Reshaping a minibinder against RimM

The target is ribosome maturation factor RimM from Bacteroidota.

Target sequence: MNKNAGFILGKITKPFRYSGELILWMDVDDTRPYRGIKLIWLEIRKQLVPYSILKLKPHKDRFVVQLDGVNSEEAARELCAKDIYLPIAQLPVLKGNVFYFHEVPGWTAIDLATGMELGTIKRVLDHGPYPMLEVEQEGVDLILPLPENFKIEVDREKETLKVEVPEGLVDVFKNPGTRDDEEQADDIWSLEE

Starting binder sequence: NKDLRFLRKLKRIHDIGFNFYVKKGLSEDEAKAYLAFFLFEYAKRRGVNNEYSLKYLEKLFSEAKKEYPDDEEIEEKLKEIRKLIKEVAQ

Backbone model:
């Protein structure tokens, strides 16, 4: 499994007792979906290495896990601080107006205010302080902002995402930069100062 | 001139986005910082690498740095833009 096909469940934190058991921390709000897992991947030297779970038990606010092939305290110590990956298919199904970024490629983006279809979502761009949508409409790429305080509406059955779009933004993306705004022409001449 | 037309497009996007963010209740300083990052990403994905657009982006990040002088991401982008300006000027 490559890292693009998985999500981080949590981390191996420390050895437990002397025979290779480990403390496993799940970085999630609800651990119940993951209490029956049989296989995890640990990131070792930038690669995901699979480990079969022989035993997984609740322990205080965390878990004690025994991994197949990890049979000594020394072997256990080598796995500490490693990130735990699971396949994306094991993520809980989200409801309401929240979504995973990997859910929405192929969905239709819709202007929340007008109901106008904006095009097909190509991907979520998660490279800066807030996510953005890359959307294709009739061969033209649009970039739509998704700051956390903006309203969205998710419809998983229709595969649509309604987003707030600044008035006039779509028109600017579609136009090649003609003489629409003479004030900007004046500003351009002053920019090189 | 294609580069100057694209610069006008960036400025128009900035005006539209700024008015929208402020109308939604963001502070002017926060709106300017968000638009600096948005326009950088937009220009990057369009493959634009000309001195007019890069100097405009430098101006936007320099203004953001005045308001957020300890923000490491703003500083990193400003350094990246200045490097690109030098490469294009040669």
């Amino acid at each position: 499994m490559n890292k693009n096909a998985g999500f981080i469940l949590g981390k191996i934190t420390k050895p437990f007792r002397y025979s290779g058991e480990l403390i496993l921390w799940m970085d999630v709000d609800d651990t119940r979906p993951y209490r029956g897992i049989k296989l995890i991947w640990l990131e070792i030297r930038k690669q995901l290495v699979p480990y079969s779970i022989l035993k997984l038990k609740p322990h205080k606010d965390r878990f004690v896990v025994q991994l197949d092939g990890v049979n000594s305290e020394e072997a256990a110590r080598e796995l500490c601080a490693k990130d735990i990956y699971l396949p994306i298919a094991q993520l809980p199904v989200l409801k309401g107006n929240v979504f995973y970024f990997h859910e929405v490629p192929g969905w239709t983006a819709i202007d929340l205010a007008t109901g106008m279809e904006l095009g097909t979502i190509k991907r979520v761009l998660d490279h800066g302080p807030y996510p953005m949508l890359e959307v294709e409409q009739e061969g033209v790429d649009l970039i739509l902002p998704l700051p956390e305080n903006f309203k969205i509406e998710v419809d998983r059955e229709k595969e649509t995402l309604k987003v707030e779009v600044p008035e006039g933004l779509v028109d600017v993306f579609k136009n090649p930069g003609t003489r629409d705004d003479e004030e900007q022409a004046d500003d351009i001449w002053s920019l090189e100062e | 001139n294609k580069d100057l037309r694209f610069l006008r497009k960036l400025k128009r996007i900035h005006d539209i986005g700024f008015n929208f963010y402020v109308k939604k209740g963001l502070s002017e300083d926060e709106a300017k910082a968000y638009l600096a990052f948005f326009l950088f990403e937009y220009a990057k994905r369009r493959g634009v690498n000309n001195e007019y657009s890069l100097k405009y982006l430098e101006k936007l990040f320099s203004e953001a740095k005045k308001e957020y002088p300890d923000d490491e991401e703003i500083e990193e982008k400003l350094k990246e833009i200045r490097k690109l300006i030098k490469e294009v000027a040669q």

Every structure and effect described here is a computed prediction, and nothing has been measured.

What happens when the binder takes Tyr34→Ala and Ile85→Met? Tyr34, on helix 2, rests against RimM's Tyr130 and Pro147 and hydrogen-bonds to the former through its backbone, while Ile85, on helix 4, has no steady partner. Predicted binding is essentially unchanged, so the starting design remains the incumbent, the one to beat. Ala34 still meets Tyr130 and the binder's Leu26 joins it, which may make up for the missing ring.

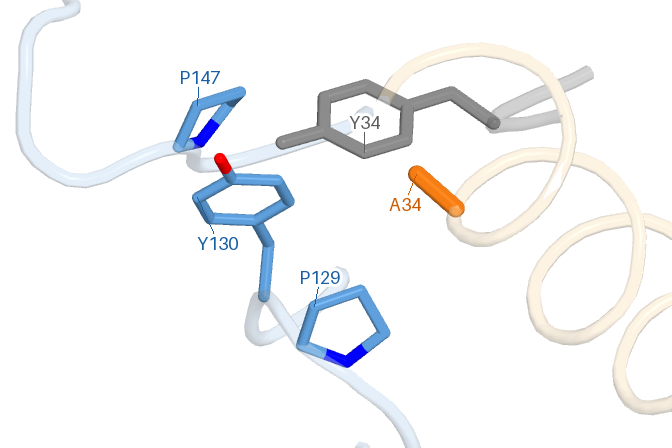
Tyr34→Ala, with the old side chain in gray, the new one in orange and RimM's Pro129, Tyr130 and Pro147 in blue. Each close-up shows one of several predicted models, with close polar atoms joined by dashes; the text follows the consensus of the predictions, so the two can differ.

How does helix 1 respond to Leu4→Ile and Ile16→Phe? Leu4 touches the target's Ile188, and Ile16 lies against its Pro166 and Gly168. The pair is predicted to weaken binding. This mutant cannot be placed reliably on RimM, so crowding by the larger ring is only a guess.

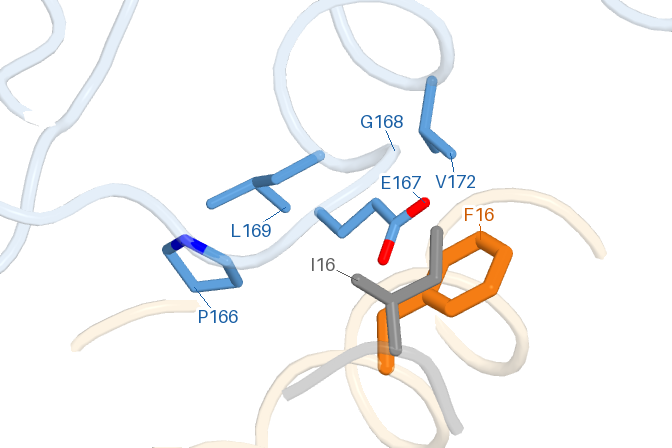
Ile16→Phe beside RimM's Pro166, Gly168 and Leu169.

What about Lys11→Met, Arg12→Pro, Asp15→Asn and Tyr21→Arg, all on helix 1? Arg12 touches RimM's Val172 and forms a salt bridge with its Asp181. Tyr21 meets the target's Phe150, Lys11 grazes its Leu191, and Asp15 has no lasting contact. These replacements are predicted to weaken binding greatly, and no dependable pose emerges. Proline, which disrupts helices, is a natural suspect, though the other three may contribute.

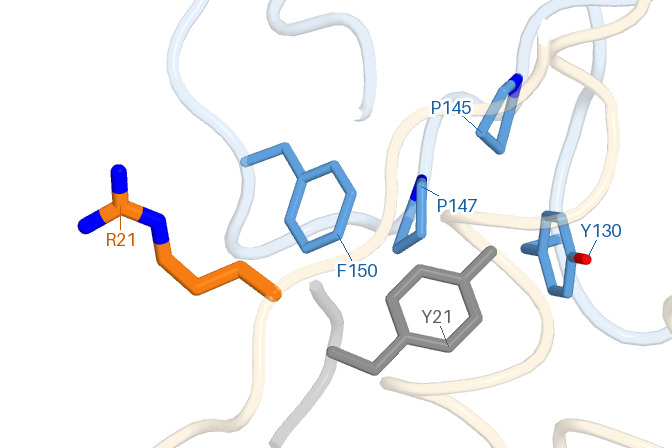
Tyr21→Arg near RimM's Pro145, Pro147 and Phe150, with the mutant laid onto the earlier pose.

Do Tyr52→Arg and Lys59→Leu, on helix 3, make a difference? Neither original residue holds a contact with the target. Modelled binding stays about level, and the incumbent is kept. Arg52 now lies against RimM's Trp189, a common pairing of cation and aromatic ring, but neither this nor the contacts gained elsewhere bring a net benefit.

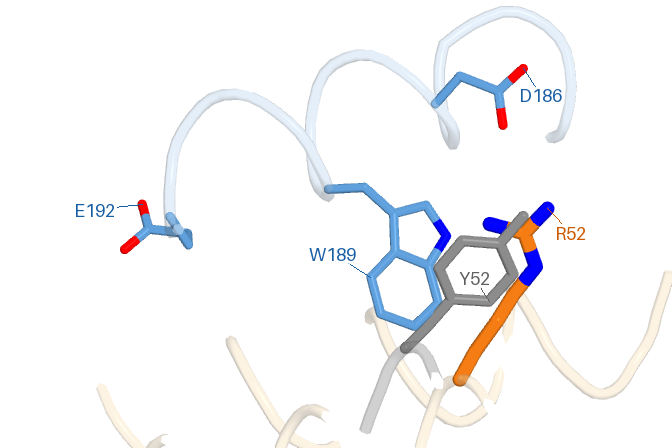
Tyr52→Arg with RimM's Asp186, Trp189 and Glu192.

What follows from Tyr21→Met and Lys24→Asn? Both helix 1 residues touch RimM's Phe150, and Lys24 also forms a salt bridge with its Glu164. The mutant is predicted to bind much as before and is not kept. Met21 only brushes the target, while Asn24 retains Phe150 without the bridge. That charge pair may be worth little, as is often true near solvent.

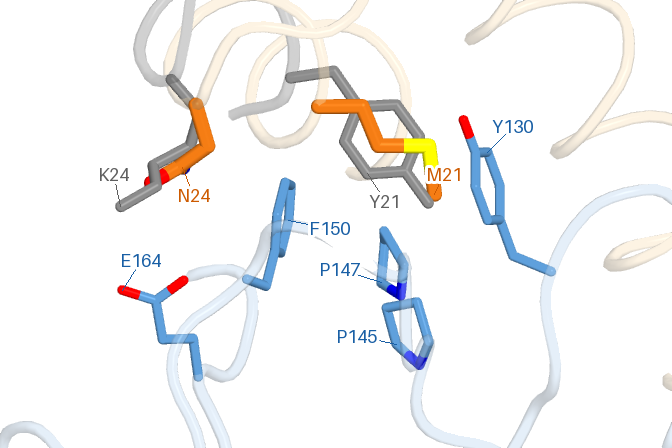
Tyr21→Met and Lys24→Asn near RimM's Pro145, Phe150 and Glu164.

How do Ile13→Leu and Phe38→Met fare? Ile13, on helix 1, sits against RimM's Leu169, Val172 and Phe173, and Phe38, on helix 2, against its Met132, Ile143 and Phe173. Together the replacements are predicted to strengthen binding greatly, and this mutant becomes the incumbent. Both positions keep their partners, Met38 adds the target's Pro145, and the pose shifts, bringing the binder's Tyr21 onto RimM's Pro166. Reshaped side chains probably settle better into this hydrophobic patch, although neither can be credited alone.

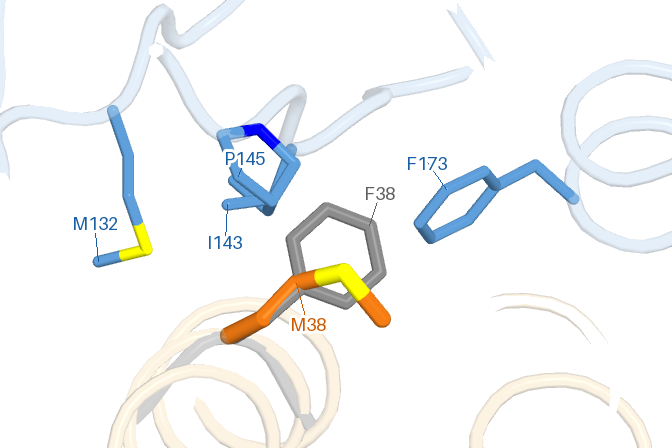
Phe38→Met among RimM's Met132, Ile143, Pro145 and Phe173, with the old binder laid onto the new pose.

What do Phe6→Trp and Glu73→Leu do? Phe6, on helix 1, has no regular partner, whereas Glu73, on helix 4, touches RimM's His127 and hydrogen-bonds to the backbone of its Gly128. The combination is predicted to weaken binding. Trp6 reaches the target's Thr178, and Leu73 rests on its Gly128 and Pro129. Leucine's side chain cannot make the hydrogen bond, which may account for part of the loss.

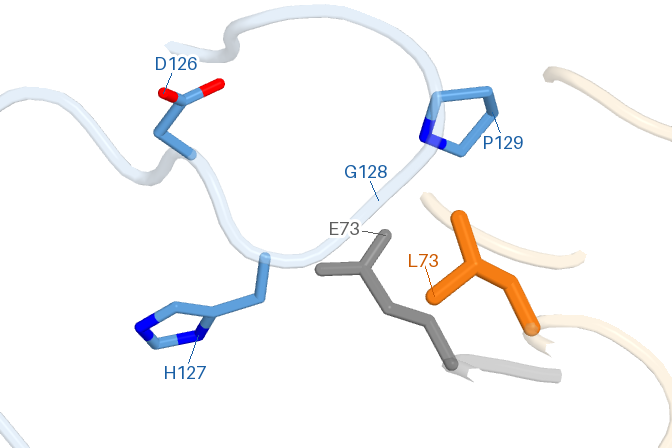
Glu73→Leu beside RimM's His127, Gly128 and Pro129.

Where do Lys9→Ser, Leu13→Arg, Asn49→His and Glu87→Trp lead? Lys9, on helix 1, hydrogen-bonds to RimM's backbone at Val172, Phe173 and Asn175, next to the patch that Leu13 covers. Asn49, in a loop, touches the target's Ile188, which Glu87 on helix 4 just skims. This set is predicted to weaken binding severely. His49 and Trp87 gain contacts, but Ser9 loses the backbone bonds and Arg13 lets go of RimM's Leu169. A charge on that greasy patch is plausibly a major cost.

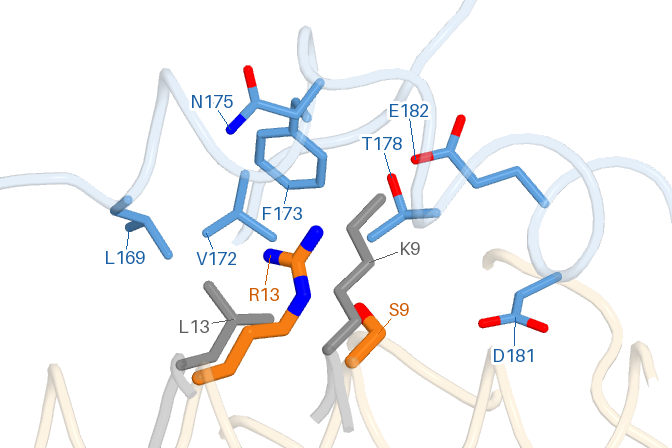
Lys9→Ser and Leu13→Arg near RimM's Leu169, Val172, Phe173 and Asn175.

What is the effect of Tyr42→Asn with Asn50→Ile? Tyr42, on helix 2, leans on RimM's Phe173, and the loop residue Asn50 has no stable contact. The two are predicted to weaken binding. Asn42 still reaches Phe173 and bonds to the target's backbone at Ile143, but the binder shifts and its Lys9 loses its bonds to RimM's Val172 and Phe173. A small polar residue may support the pose less well than a bulky one.

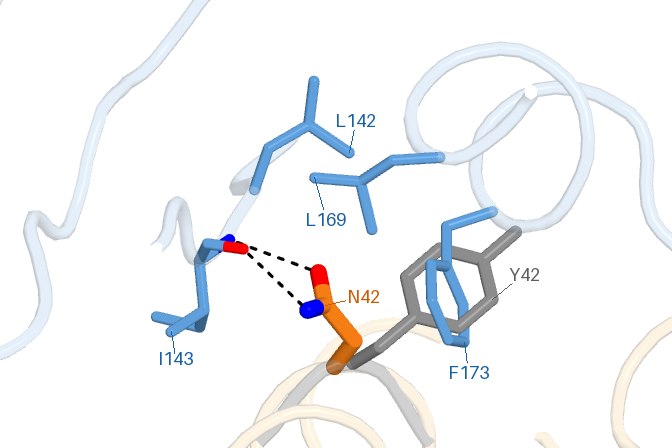
Tyr42→Asn by RimM's Ile143 and Phe173, with the old binder laid onto the new pose.

How does the binder take Phe6→Tyr, Glu30→Asp, Phe37→Asn and Leu84→Met? On helix 2, Glu30 hydrogen-bonds to RimM's Tyr130, and Phe37 covers its His127, Gly128, Pro129 and Met132. Leu84, on helix 4, touches the target's Ile188 and Trp189, while Phe6 is unengaged. Predicted binding weakens. In a shifted pose, Asp30 and Asn37 hardly reach the target, and Tyr6 and Met84 make no steady contact. Uncovering the loop beneath Phe37 is one likely contributor.

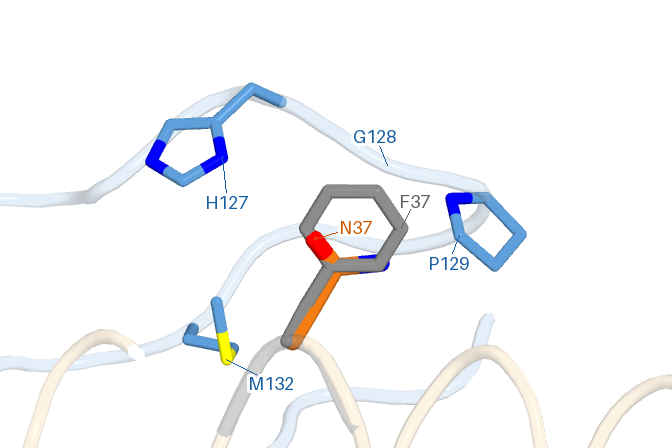
Phe37→Asn at RimM's His127, Gly128, Pro129 and Met132, with the old binder laid onto the new pose.

What comes of Lys2→Asn, Arg5→Asn, Phe37→Ser and Met38→Leu? Early in helix 1, Lys2 grazes RimM's Asp181 and Gln184, and Arg5 its Thr178. Phe37 covers the target's His127 loop, and Met38 nestles among its Met132, Ile143, Pro145 and Phe173. The replacements are predicted to weaken binding sharply. There is no trustworthy pose to inspect, but altering two neighboring hydrophobic anchors seems likelier to matter than altering the fringe.

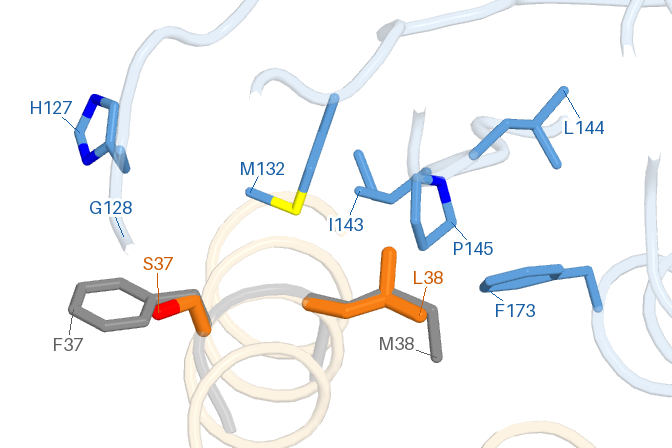
Met38→Leu and Phe37→Ser near RimM's His127, Met132, Ile143 and Phe173, with the mutant laid onto the earlier pose.

What if two charges are reversed, with Glu41→Lys and Lys83→Asp? Glu41, on helix 2, lies against RimM's Leu125 and Ile143, and Lys83, on helix 4, has no consistent partner. Binding is predicted to weaken greatly. Lys41 keeps Leu125 and trades Ile143 for the target's His127, a modest change that does not explain the drop. One possibility is that extra positive charge is unwelcome near the binder's Arg45 and RimM's Arg123.

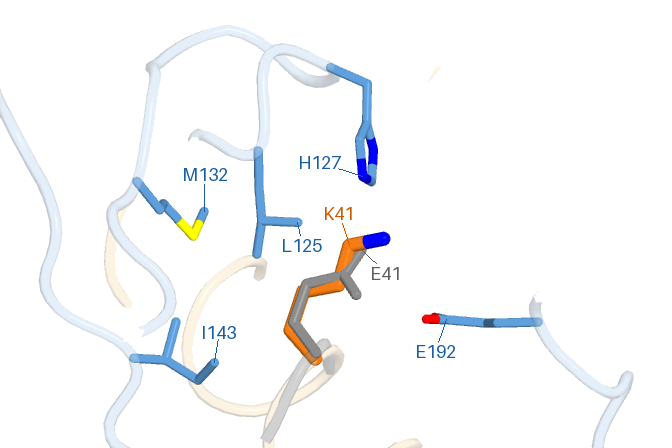
Glu41→Lys with RimM's Leu125, His127 and Ile143.

How does Tyr34→Ala behave alongside Tyr42→Met? In the incumbent, Tyr34 spreads across RimM from Pro129 to Met132 and onto Pro145 and Pro147, bonding to the target's backbone at Pro131 and Leu146. Tyr42 touches RimM's Phe173. This pair is predicted to strengthen binding by a wide margin, giving a new incumbent. Ala34 keeps only Tyr130 and Met42 stays on Phe173, so the contacts do not explain the gain. The pose shifts, and less bulk may let helix 2 seat differently. The earlier mutant carrying Ala34 showed no gain, so context or Met42 may matter.

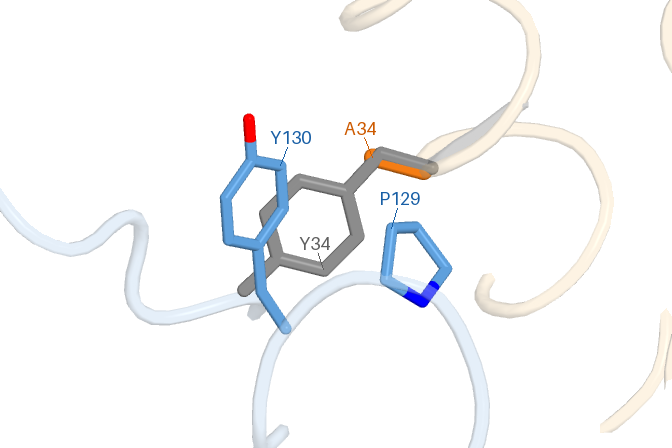
Tyr34→Ala beside RimM's Pro129 and Tyr130, with the old binder laid onto the new pose.

What happens with Phe20→Trp, Ala34→Val, Met42→Tyr and Lys77→Glu? Phe20, on helix 1, meets RimM's Phe150, Val165 and Pro166. Ala34 touches the target's Tyr130 and Met42 its Phe173, while Lys77, on helix 4, lacks a steady partner. The set is predicted to strengthen binding, and the mutant takes over as incumbent. Trp20 adds RimM's Glu164, Val34 adds its Pro129 and Pro145, and Glu77 hydrogen-bonds to its His127. Any of these could help, and the return of Tyr42, still on Phe173, suggests that methionine is not essential there.

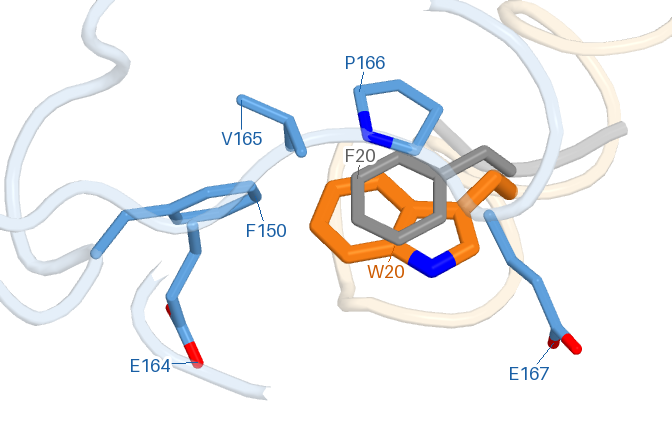
Phe20→Trp against RimM's Phe150, Glu164, Val165 and Pro166.

Do Arg12→Lys and Tyr52→Gln alter the picture? Arg12 now rests on RimM's Val172, and Tyr52 just reaches its Glu192. Predicted binding holds steady, and the incumbent stays. Lys12 keeps the Val172 contact, probably because it offers a similar hydrocarbon stem, while Gln52 gives up a contact that was already marginal.

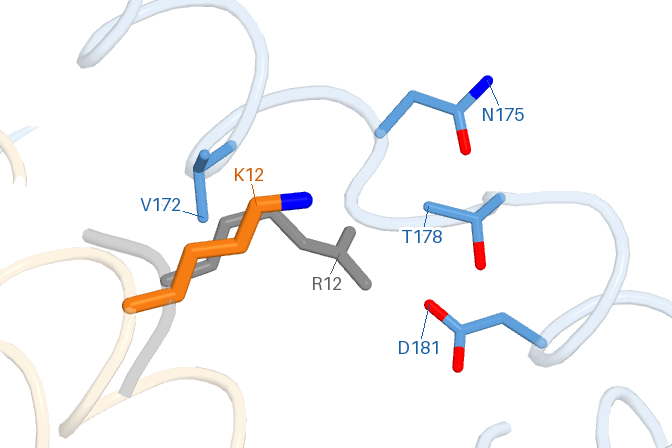
Arg12→Lys near RimM's Val172, Asn175 and Asp181.

How do Leu4→Ile, Gly17→Leu, Trp20→Phe and Met38→Phe combine? On helix 1, Leu4 skims RimM's Ala185 and Ile188, Gly17 skims its Pro166 and Leu169, and Trp20 covers its Phe150 patch. Met38 touches the target's Ile143, Pro145 and Phe173. The replacements are predicted to weaken binding drastically. Ile4 loses touch, both phenylalanines keep the existing partners, and Leu17 presses on RimM's Pro145, Pro166 and Leu169, while the binder's Leu13 loses Leu169 and its Tyr21 loses Pro166. Bulk at position 17 may push its neighbors off the surface, and Phe38 may add to the cost.

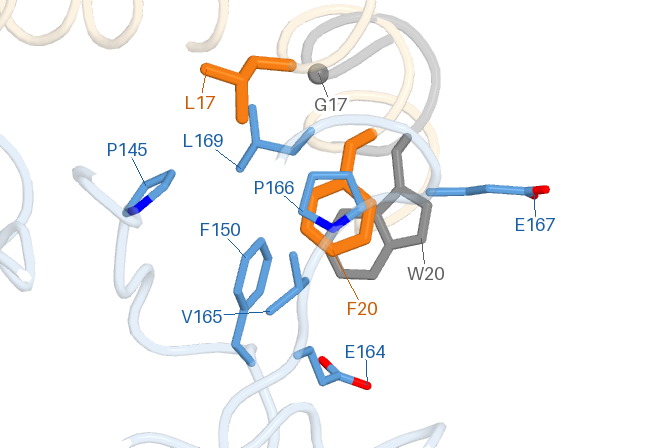
Trp20→Phe and Gly17→Leu with RimM's Pro145, Phe150, Pro166 and Leu169.

What does Trp20→Phe do when paired with Lys9→Gln? Trp20 lies on RimM's Phe150 and its Glu164 to Pro166 stretch, and Lys9 bonds to the target's backbone at Phe173 and Asn175. Binding is predicted to stay about the same, so neither replacement is kept. Gln9 bonds to RimM's backbone at Val172 and Phe173, and Phe20 loses only Glu164. Each appears able to do its predecessor's main job.

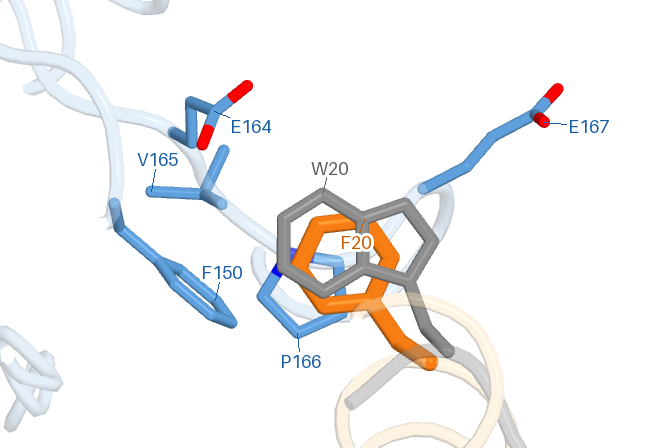
Trp20→Phe beside RimM's Phe150, Glu164, Val165 and Pro166.

The best design overall carries Ile13→Leu, Phe20→Trp, Tyr34→Val, Phe38→Met and Lys77→Glu. Its interface is modelled with confidence, and it is predicted to bind far more strongly than the start.

Final binder sequence: NKDLRFLRKLKRLHDIGFNWYVKKGLSEDEAKAVLAFMLFEYAKRRGVNNEYSLKYLEKLFSEAKKEYPDDEEIEEELKEIRKLIKEVAQ

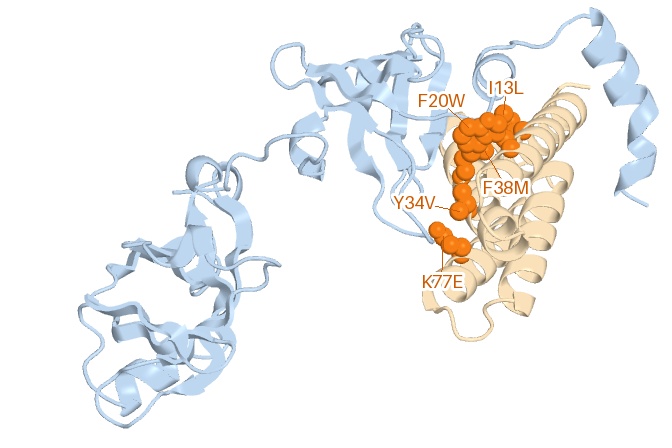
The whole final complex, with RimM in pale blue, the binder in pale orange and the side chains that differ from the start as orange spheres.

Against RimM, the predictions favor a closely fitted hydrophobic face on helices 1 and 2, though each preference is inferred from replacements made in groups. At its center, the binder's Leu13 and flexible Met38 cover the target's Ile143, Pro145, Leu169, Val172 and Phe173, with tyrosine or methionine at 42 alongside. Tryptophan or phenylalanine at binder position 20 suits RimM's Phe150 and Pro166, while Phe37 and a compact valine or alanine at 34 suit the target's loop around Pro129.

Around that core, the predictions favor lysine or glutamine at binder position 9 to bond to RimM's backbone, arginine or lysine at 12, and glutamates at 41, 73 and 77 near the target's His127. They argue against proline within helix 1, a charge at 13, added bulk at 16 or 17, small polar residues at 37 or 42, and a positive charge at 41.